The target is a rubrerythrin family protein from Eubacteriales: MSLKYKLNCNVNLDLPYPPIKTDSRNLEDAYAMLSNVGSSNSEMCAVSLYFYNSVILKPEYADFAECFHKISIVEMHHLDIYSSLACQMGLDPRLWSVDDKKVRYWTPAYNQYPQGIRDLIENSLNSELAAIHKYTRQAETIEDPDIVKILKRIILDEQHHVEIFHEMLDHLD

The starting design is an 83-residue minibinder: MRLSREEKKERQRREILRLLEEHGVPAEKYEEELEAVLSSEGAEAEEKAVKLLIKLASVVDDPLLQAVMRFYREMREILRMPR

The predicted pose of the binder on its target:
Amino acid sequence: MSLKYKLNCNVNLDLPYPPIKTDSRNLEDAYAMLSNVGSSNSEMCAVSLYFYNSVILKPEYADFAECFHKISIVEMHHLDIYSSLACQMGLDPRLWSVDDKKVRYWTPAYNQYPQGIRDLIENSLNSELAAIHKYTRQAETIEDPDIVKILKRIILDEQHHVEIFHEMLDHLD
Amino acid sequence: MRLSREEKKERQRREILRLLEEHGVPAEKYEEELEAVLSSEGAEAEEKAVKLLIKLASVVDDPLLQAVMRFYREMREILRMPR
């Protein structure tokens, strides 16, 4: 039933972000924000993956490619937000994270690069679910209310991305 | 051999409810919504499945997250099978 409905790539919610500020000096909060910058489940993973998907899909799936491009820009904004919070708490937000007291630089090898269009979109959808899961746990454990408001606002964007990726899968049917 | 569409639905229903209970998530809280997904068809079922997926991803623990993702993929395959 390829009857038409237009893929809705309106990626920006009509909701402002709260002020990007924190008075927190909690080191665990700072590492949590840094992990959202450059860990294996991070905004840099999302930015780079969706940029890549937009490039490789453009020849055969131009409408999907345009969606991935627009979503990658939203993820760049999330990267900016978490990096800014990490900076405010005294951490250098270069693309790295701290895991078990070790610094690990971000790597594109954290991403998966499936070959088929369905697997590519499913991988992207699963990455969004992993982000929602992670940010929800952070919002439940972090005490600073400014960070929690920011996390909850970003979660809304990620939920919207899941819906867009679902629509892409539906279009392939 | 091959299970029917309805047999596959029931298999997936039992599997996800079992996993929720095993991991301390009260399965009864999601039973009605899961039944709504499985008793619906077409675009309605797909929309309900996505909403349930997002909800489960927010409440399960780390080990169960992969099972929730797998459940969603299996349900999409089933829902696209001819009746």

The site is largely helical. Target Leu125, Leu129, Ala130 and Val162 offer a nonpolar surface, bordered by His133, His166 and charged residues such as Arg137, Glu163, Asp170 and Asp173. The binder meets it with helices 3 and 4 and the loop between them. Nothing here is measured: both structures and outcomes are computed predictions.

## p.Glu46Arg

Is p.Glu46Arg deleterious to binding of the target? Yes, it is predicted to be strongly deleterious. Binder Glu46, on helix 3, rests against target His166, close to the like-charged Asp173. Reversing the charge looks attractive, yet the mutant has no reliable modelled placement, and the contacts do not explain why.

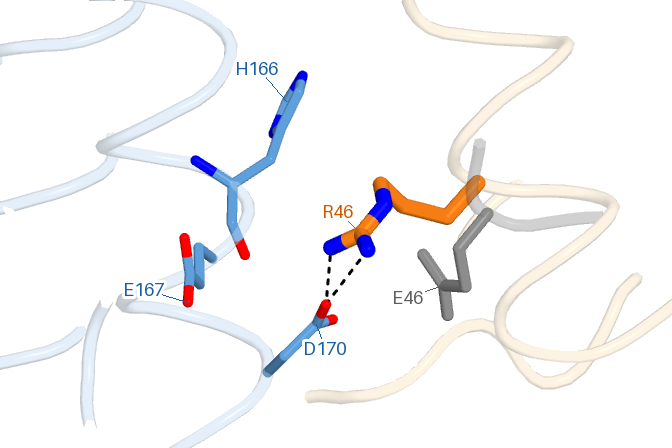
Binder p.Glu46Arg, with the old side chain gray, the new one orange, and target His166, Glu167 and Asp170 blue. Throughout, dashed lines are the polar contacts of just the one model drawn; the text goes by what most predictions agree on, which may be fewer bonds.

## p.Leu65Met

Does p.Leu65Met improve complementarity at the interface? No, predicted binding is about the same. On helix 4, Leu65 contacts target Ala130 and His133, while methionine contacts Leu129 and His133. Binder Val60 loses its backbone hydrogen bond to target Arg137. Either nonpolar side chain seems to serve, and leucine stays.

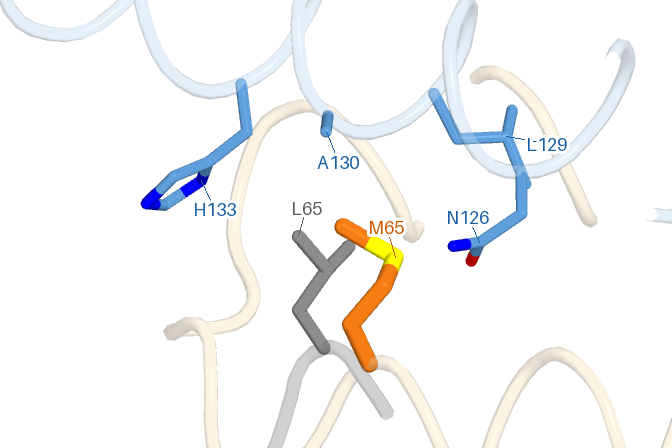
Binder p.Leu65Met beside target Asn126, Leu129, Ala130 and His133.

## p.Val59Asp

Does p.Val59Asp make this a better binder? No, a far worse one in the prediction. Val59, at the end of helix 3, only grazes target Arg137, and the mutant cannot be placed with confidence. Aspartate may disturb the binder's own structure, though the contacts cannot tell us.

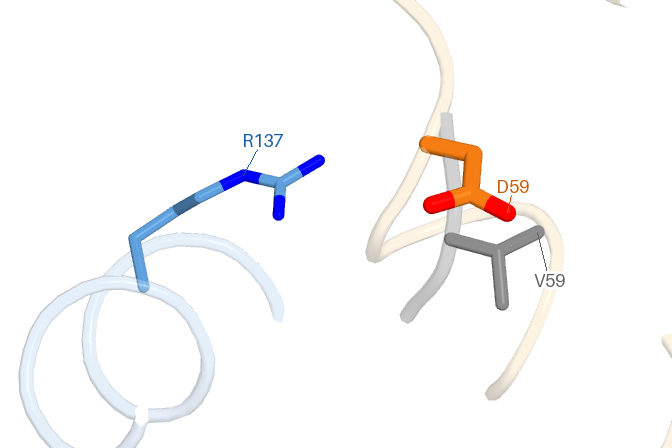
Binder p.Val59Asp beside target Arg137.

## p.Ala57Leu and p.Met69Phe

If you tried p.Ala57Leu with p.Met69Phe, what would you anticipate? A steep decline in predicted binding. Ala57, on helix 3, touches target Leu129 and makes a backbone hydrogen bond to His133; Met69, on helix 4, lies against target Asn126 and Leu129. No convincing complex emerges. Crowding is plausible, but this pair cannot apportion blame.

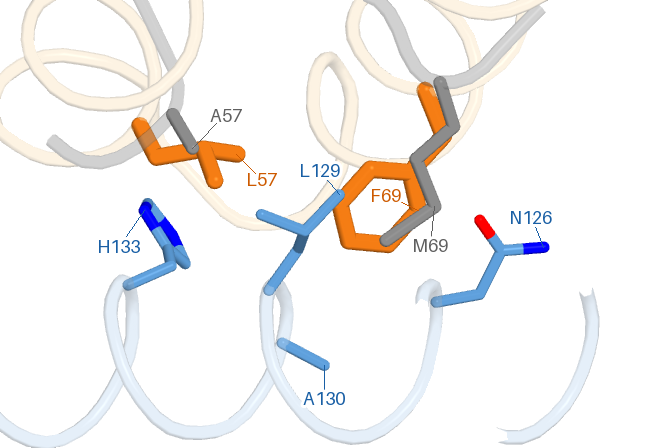
Binder p.Ala57Leu and p.Met69Phe with target Asn126, Leu129, Ala130 and His133.

## p.Asp61Pro

Is p.Asp61Pro deleterious to binding? No, it is predicted to be highly advantageous, and this mutant becomes the running best. In the loop, Asp61 brushes target His133 and Arg137, and proline brushes only His133. Binder Ser58 gains a backbone hydrogen bond to target Arg137, while binder Arg76 loses its hydrogen bond to target His166. Proline restricts the backbone and may hold the loop in a useful shape.

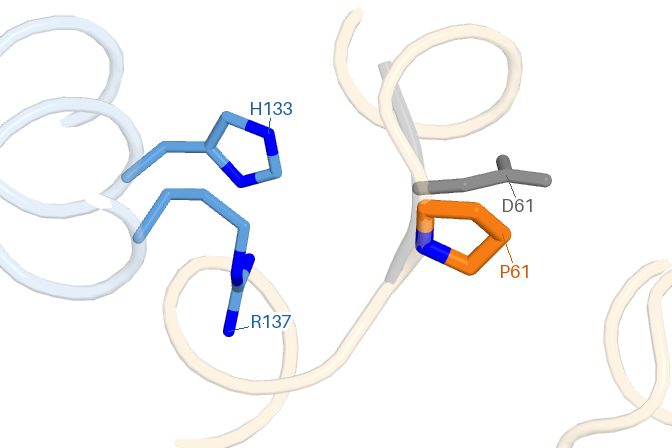
Binder p.Asp61Pro near target His133 and Arg137.

## p.Leu53Ala

Does p.Leu53Ala improve complementarity? Yes, computed binding improves, and Ala53 joins Pro61 in the running best. Leu53, on helix 3, presses against target Leu129, which alanine hardly reaches. Binder Lys51 gains a salt bridge to target Glu163, although binder Glu47 also nears that acid and binder Glu46 leaves target His166. Less bulk may let the helix settle differently.

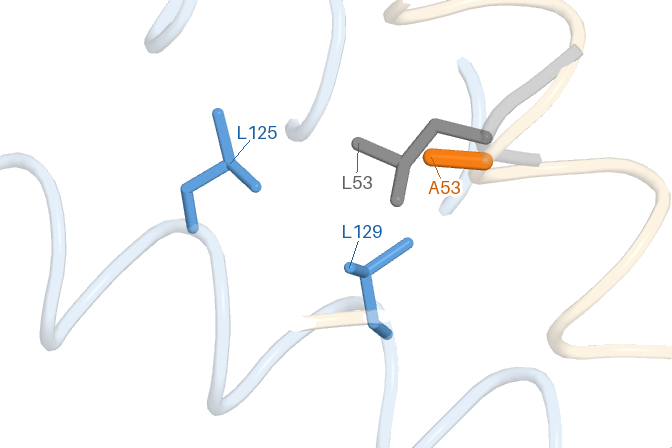
Binder p.Leu53Ala near target Leu125 and Leu129.

## p.Lys51Met and p.Leu65His

Do p.Lys51Met and p.Leu65His make a better binder? No, the prediction is a much worse one, with no dependable placement. Methionine cannot keep the salt bridge from helix 3 to target Glu163, and histidine brings polarity where leucine meets target Ala130 and His133. Either could be costly.

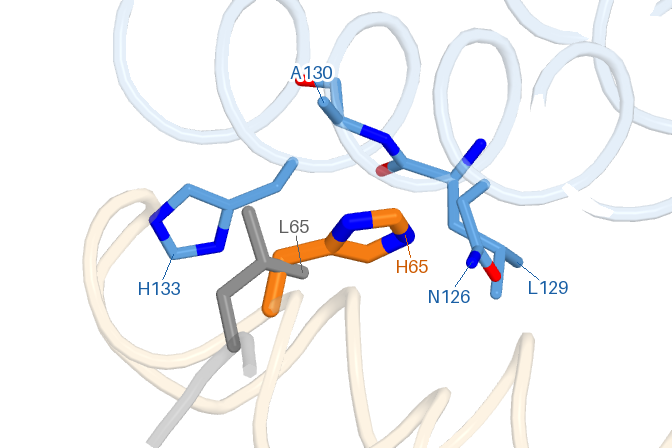
Binder p.Leu65His, overlaid on the earlier design's pose, with target Asn126, Leu129, Ala130 and His133.

## p.Val50Leu and p.Arg73Val

What would you expect from p.Val50Leu with p.Arg73Val? Predicted binding falls sharply. On helix 3, Val50 touches target His166, and leucine adds Val162 and Glu163. On helix 4, position 73 still contacts target Glu122 but loses its complementary charge, and binder Met69 slips off target Leu129. The bulkier leucine may shift the interface, but neither replacement is isolated.

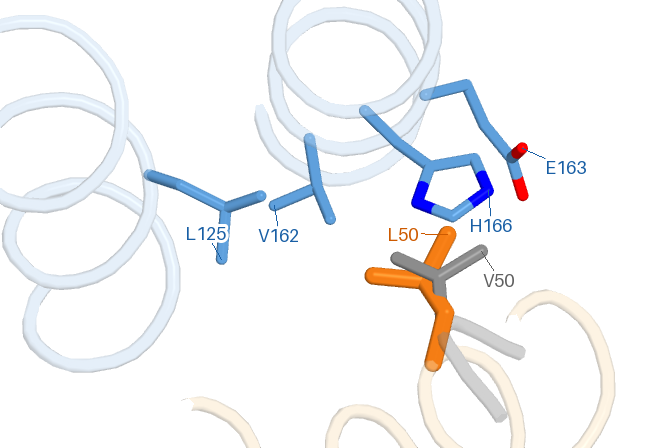
Binder p.Val50Leu with target Leu125, Val162, Glu163 and His166.

## p.Glu46Arg revisited

With Pro61 and Ala53 in the binder, is p.Glu46Arg deleterious? Yes, severely so in the prediction. Glu46 now lies near target Asp170 and Asp173, yet the arginine mutant again finds no trustworthy position. Charge alone does not explain this.

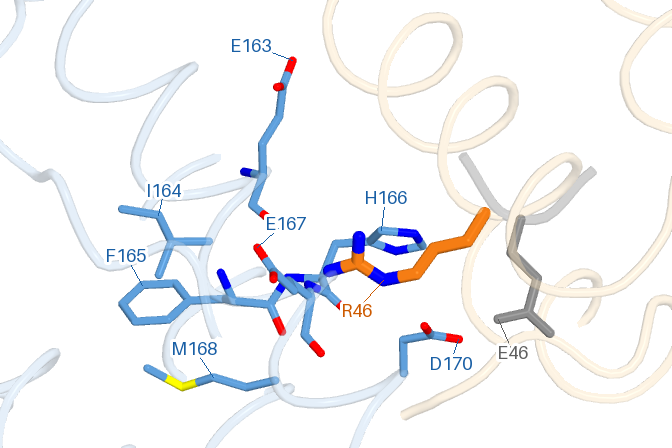
Binder p.Glu46Arg, overlaid on the earlier design's pose, near target Glu163, His166, Glu167 and Asp170.

## p.Val50Ser

Does p.Val50Ser improve the fit to the target? No, modelled binding worsens greatly. Valine sits against target His166, whereas serine merely skims Val162, and the salt bridge from binder Lys51 to target Glu163 disappears. A small polar side chain probably gives helix 3 too little support.

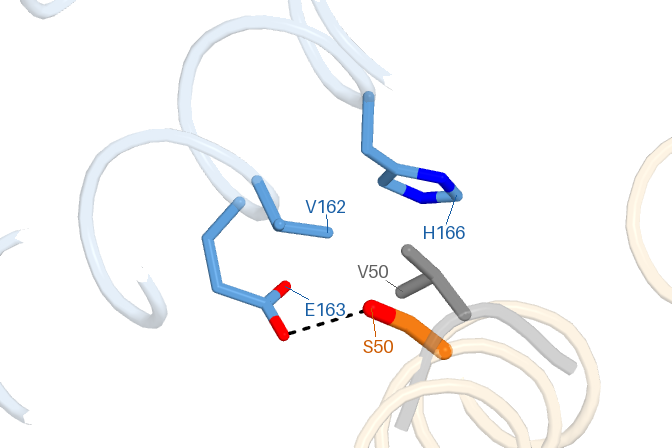
Binder p.Val50Ser beside target Val162, Glu163 and His166.

## p.Ala57Leu

Does p.Ala57Leu by itself make a better binder? No, it is predicted to make a far worse one, whose placement is uncertain. Ala57 nestles against target Leu129, with a backbone hydrogen bond to His133. Such a close approach probably leaves no room for leucine.

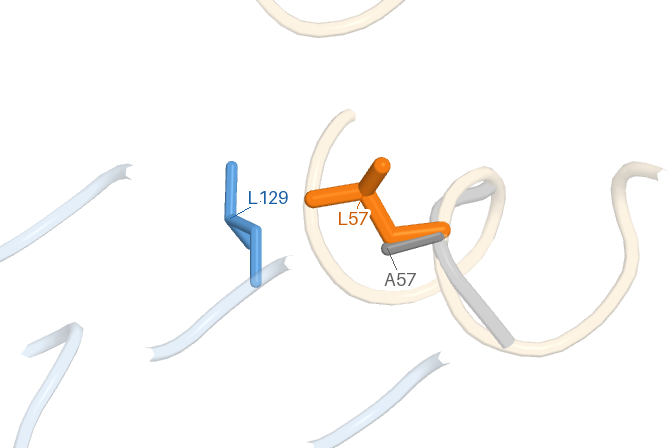
Binder p.Ala57Leu, overlaid on the earlier design's pose, beside target Leu129.

## p.Val60Asp

If you tried p.Val60Asp, what outcome would you anticipate? A large decline in computed binding. Loop residue Val60 makes backbone hydrogen bonds to target His133 and Arg137, and the mutant yields no reliable complex. Although aspartate could pair with arginine, it may upset the loop shape those bonds require.

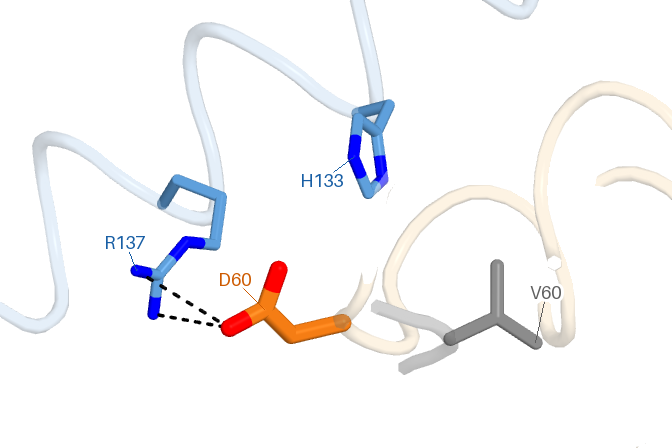
Binder p.Val60Asp near target His133 and Arg137.

## p.Glu46Arg and p.Tyr72Ser

Is p.Glu46Arg deleterious when paired with p.Tyr72Ser? No, the pair is predicted to be advantageous, and both enter the running best. Arg46 swaps repulsion for a salt bridge to target Asp170. On helix 4, Tyr72 contacts target Leu125 and hydrogen-bonds to His166, whereas serine makes no lasting contact.

Binder Glu47 now hydrogen-bonds to target His166, and binder Arg73 pairs with target Asp119, while binder Arg76 leaves target Arg118, Leu169 and Asp173. Since Arg46 alone fares badly in the same background, removing the ring may make room for it. Ser72 is never tried alone.

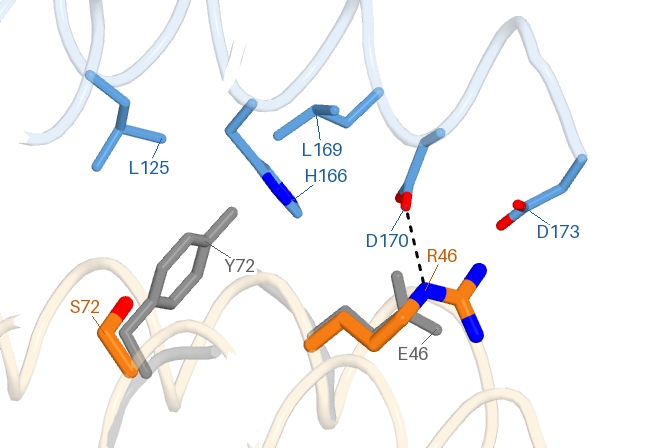
Binder p.Glu46Arg and p.Tyr72Ser with target Leu125, His166, Leu169, Asp170 and Asp173.

## p.Ala49Leu and p.Arg76Tyr

Do p.Ala49Leu and p.Arg76Tyr improve complementarity? No, predicted binding worsens. Position 49, on helix 3, has no persistent target contact either way. On helix 4, Tyr76 trades arginine's salt bridge to target Glu122 for packing against His166 and Leu169 and hydrogen bonds to Leu169 and Asp170. Binder Glu77 now nears the like-charged target Glu122, and binder Glu47 loses its bond to target His166. The lost charge pairing may outweigh the gains, though Leu49 could also contribute.

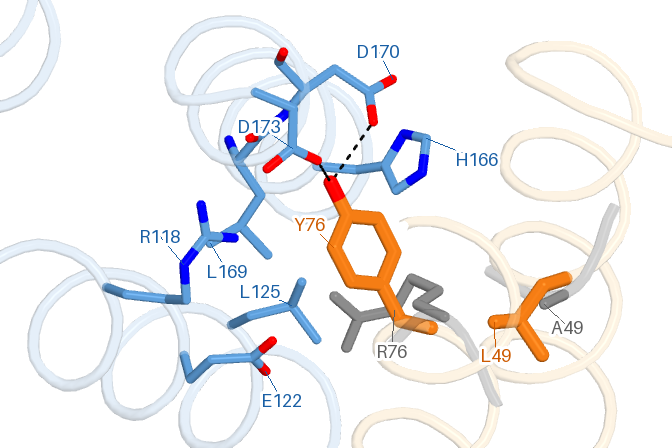
Binder p.Ala49Leu and p.Arg76Tyr with target residues including Glu122, His166, Leu169 and Asp170.

## p.Glu47Arg

Does p.Glu47Arg make a better binder? No, it is predicted to be little different, so Glu47 stays. On helix 3, glutamate hydrogen-bonds to target His166 but sits near Glu163; arginine only brushes His166. Losing the bond and losing the repulsion may roughly cancel.

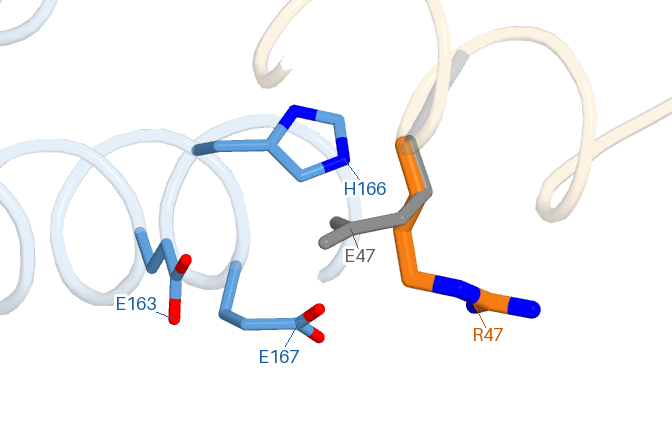
Binder p.Glu47Arg near target Glu163, His166 and Glu167.

## p.Ile54Asn and p.Leu65Phe

What would you anticipate from p.Ile54Asn with p.Leu65Phe? A steep predicted decline, with no well-defined complex. Ile54, on helix 3, lies against target Gln159 and Val162, packing that polar asparagine may not sustain. Phenylalanine may crowd leucine's place against target Ala130 and His133. The two effects cannot be separated.

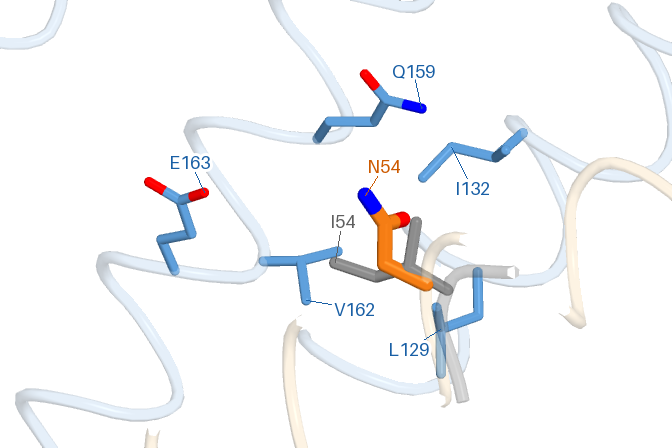
Binder p.Ile54Asn with target Leu129, Ile132, Gln159, Val162 and Glu163.

## p.Leu65Ser

Is p.Leu65Ser deleterious to binding? Yes, the predicted loss is large. Serine keeps leucine's contact with target His133 but loses Ala130. Given that methionine is tolerated in the starting design, this position seems to need a sizeable nonpolar side chain.

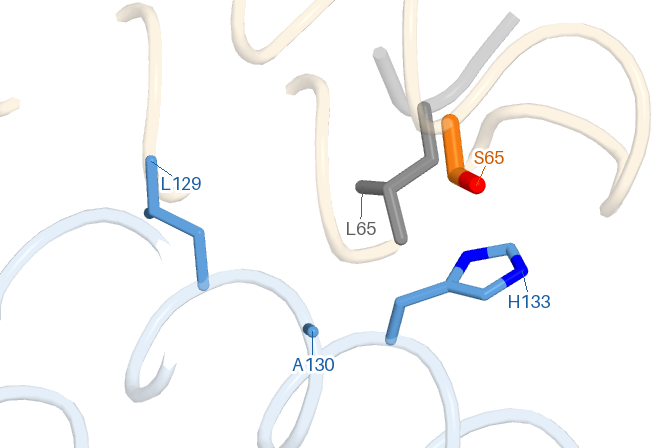
Binder p.Leu65Ser beside target Leu129, Ala130 and His133.

## What does this target want?

The best design overall carries p.Glu46Arg, p.Leu53Ala, p.Asp61Pro and p.Tyr72Ser. It is predicted to bind far better than the start, with a confidently modelled interface.

Its sequence is: MRLSREEKKERQRREILRLLEEHGVPAEKYEEELEAVLSSEGAEAREKAVKLAIKLASVVPDPLLQAVMRFSREMREILRMPR

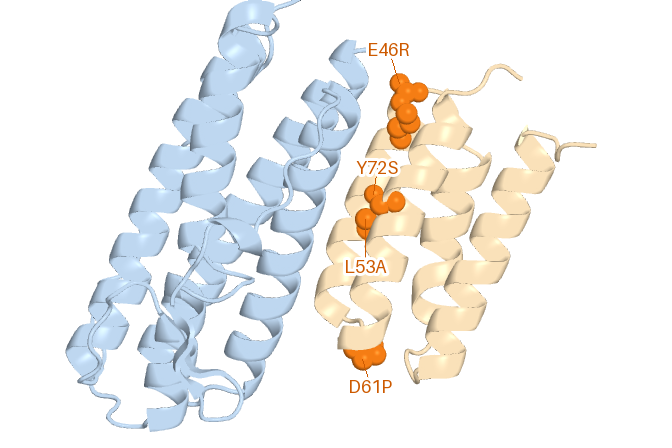
The final complex, with the target pale blue, the binder pale orange and side chains that differ from the start as orange spheres.

The predictions favor a closely fitted nonpolar core: binder Val50 against target His166, Ile54 against target Gln159 and Val162, Leu65 against target Ala130 and His133, and Met69 against target Asn126, Leu129 and Ala130. Facing target Leu129, they prefer alanine to leucine at binder positions 53 and 57. Around the loop they favor Pro61, with binder Ser58 and Val60 making backbone hydrogen bonds to target Arg137, and binder Ala57, Val60 and Asp62 bonding to target His133.

At the rim they favor positive charges, with binder Arg46, Lys51, Arg73, Arg76 and Arg80 meeting target Asp170, Glu163, Asp119, Glu122 and Asp173, respectively. They advise against serine at binder position 50 or 65, aspartate at 59 or 60, and Arg46 while the bulky Tyr72 remains.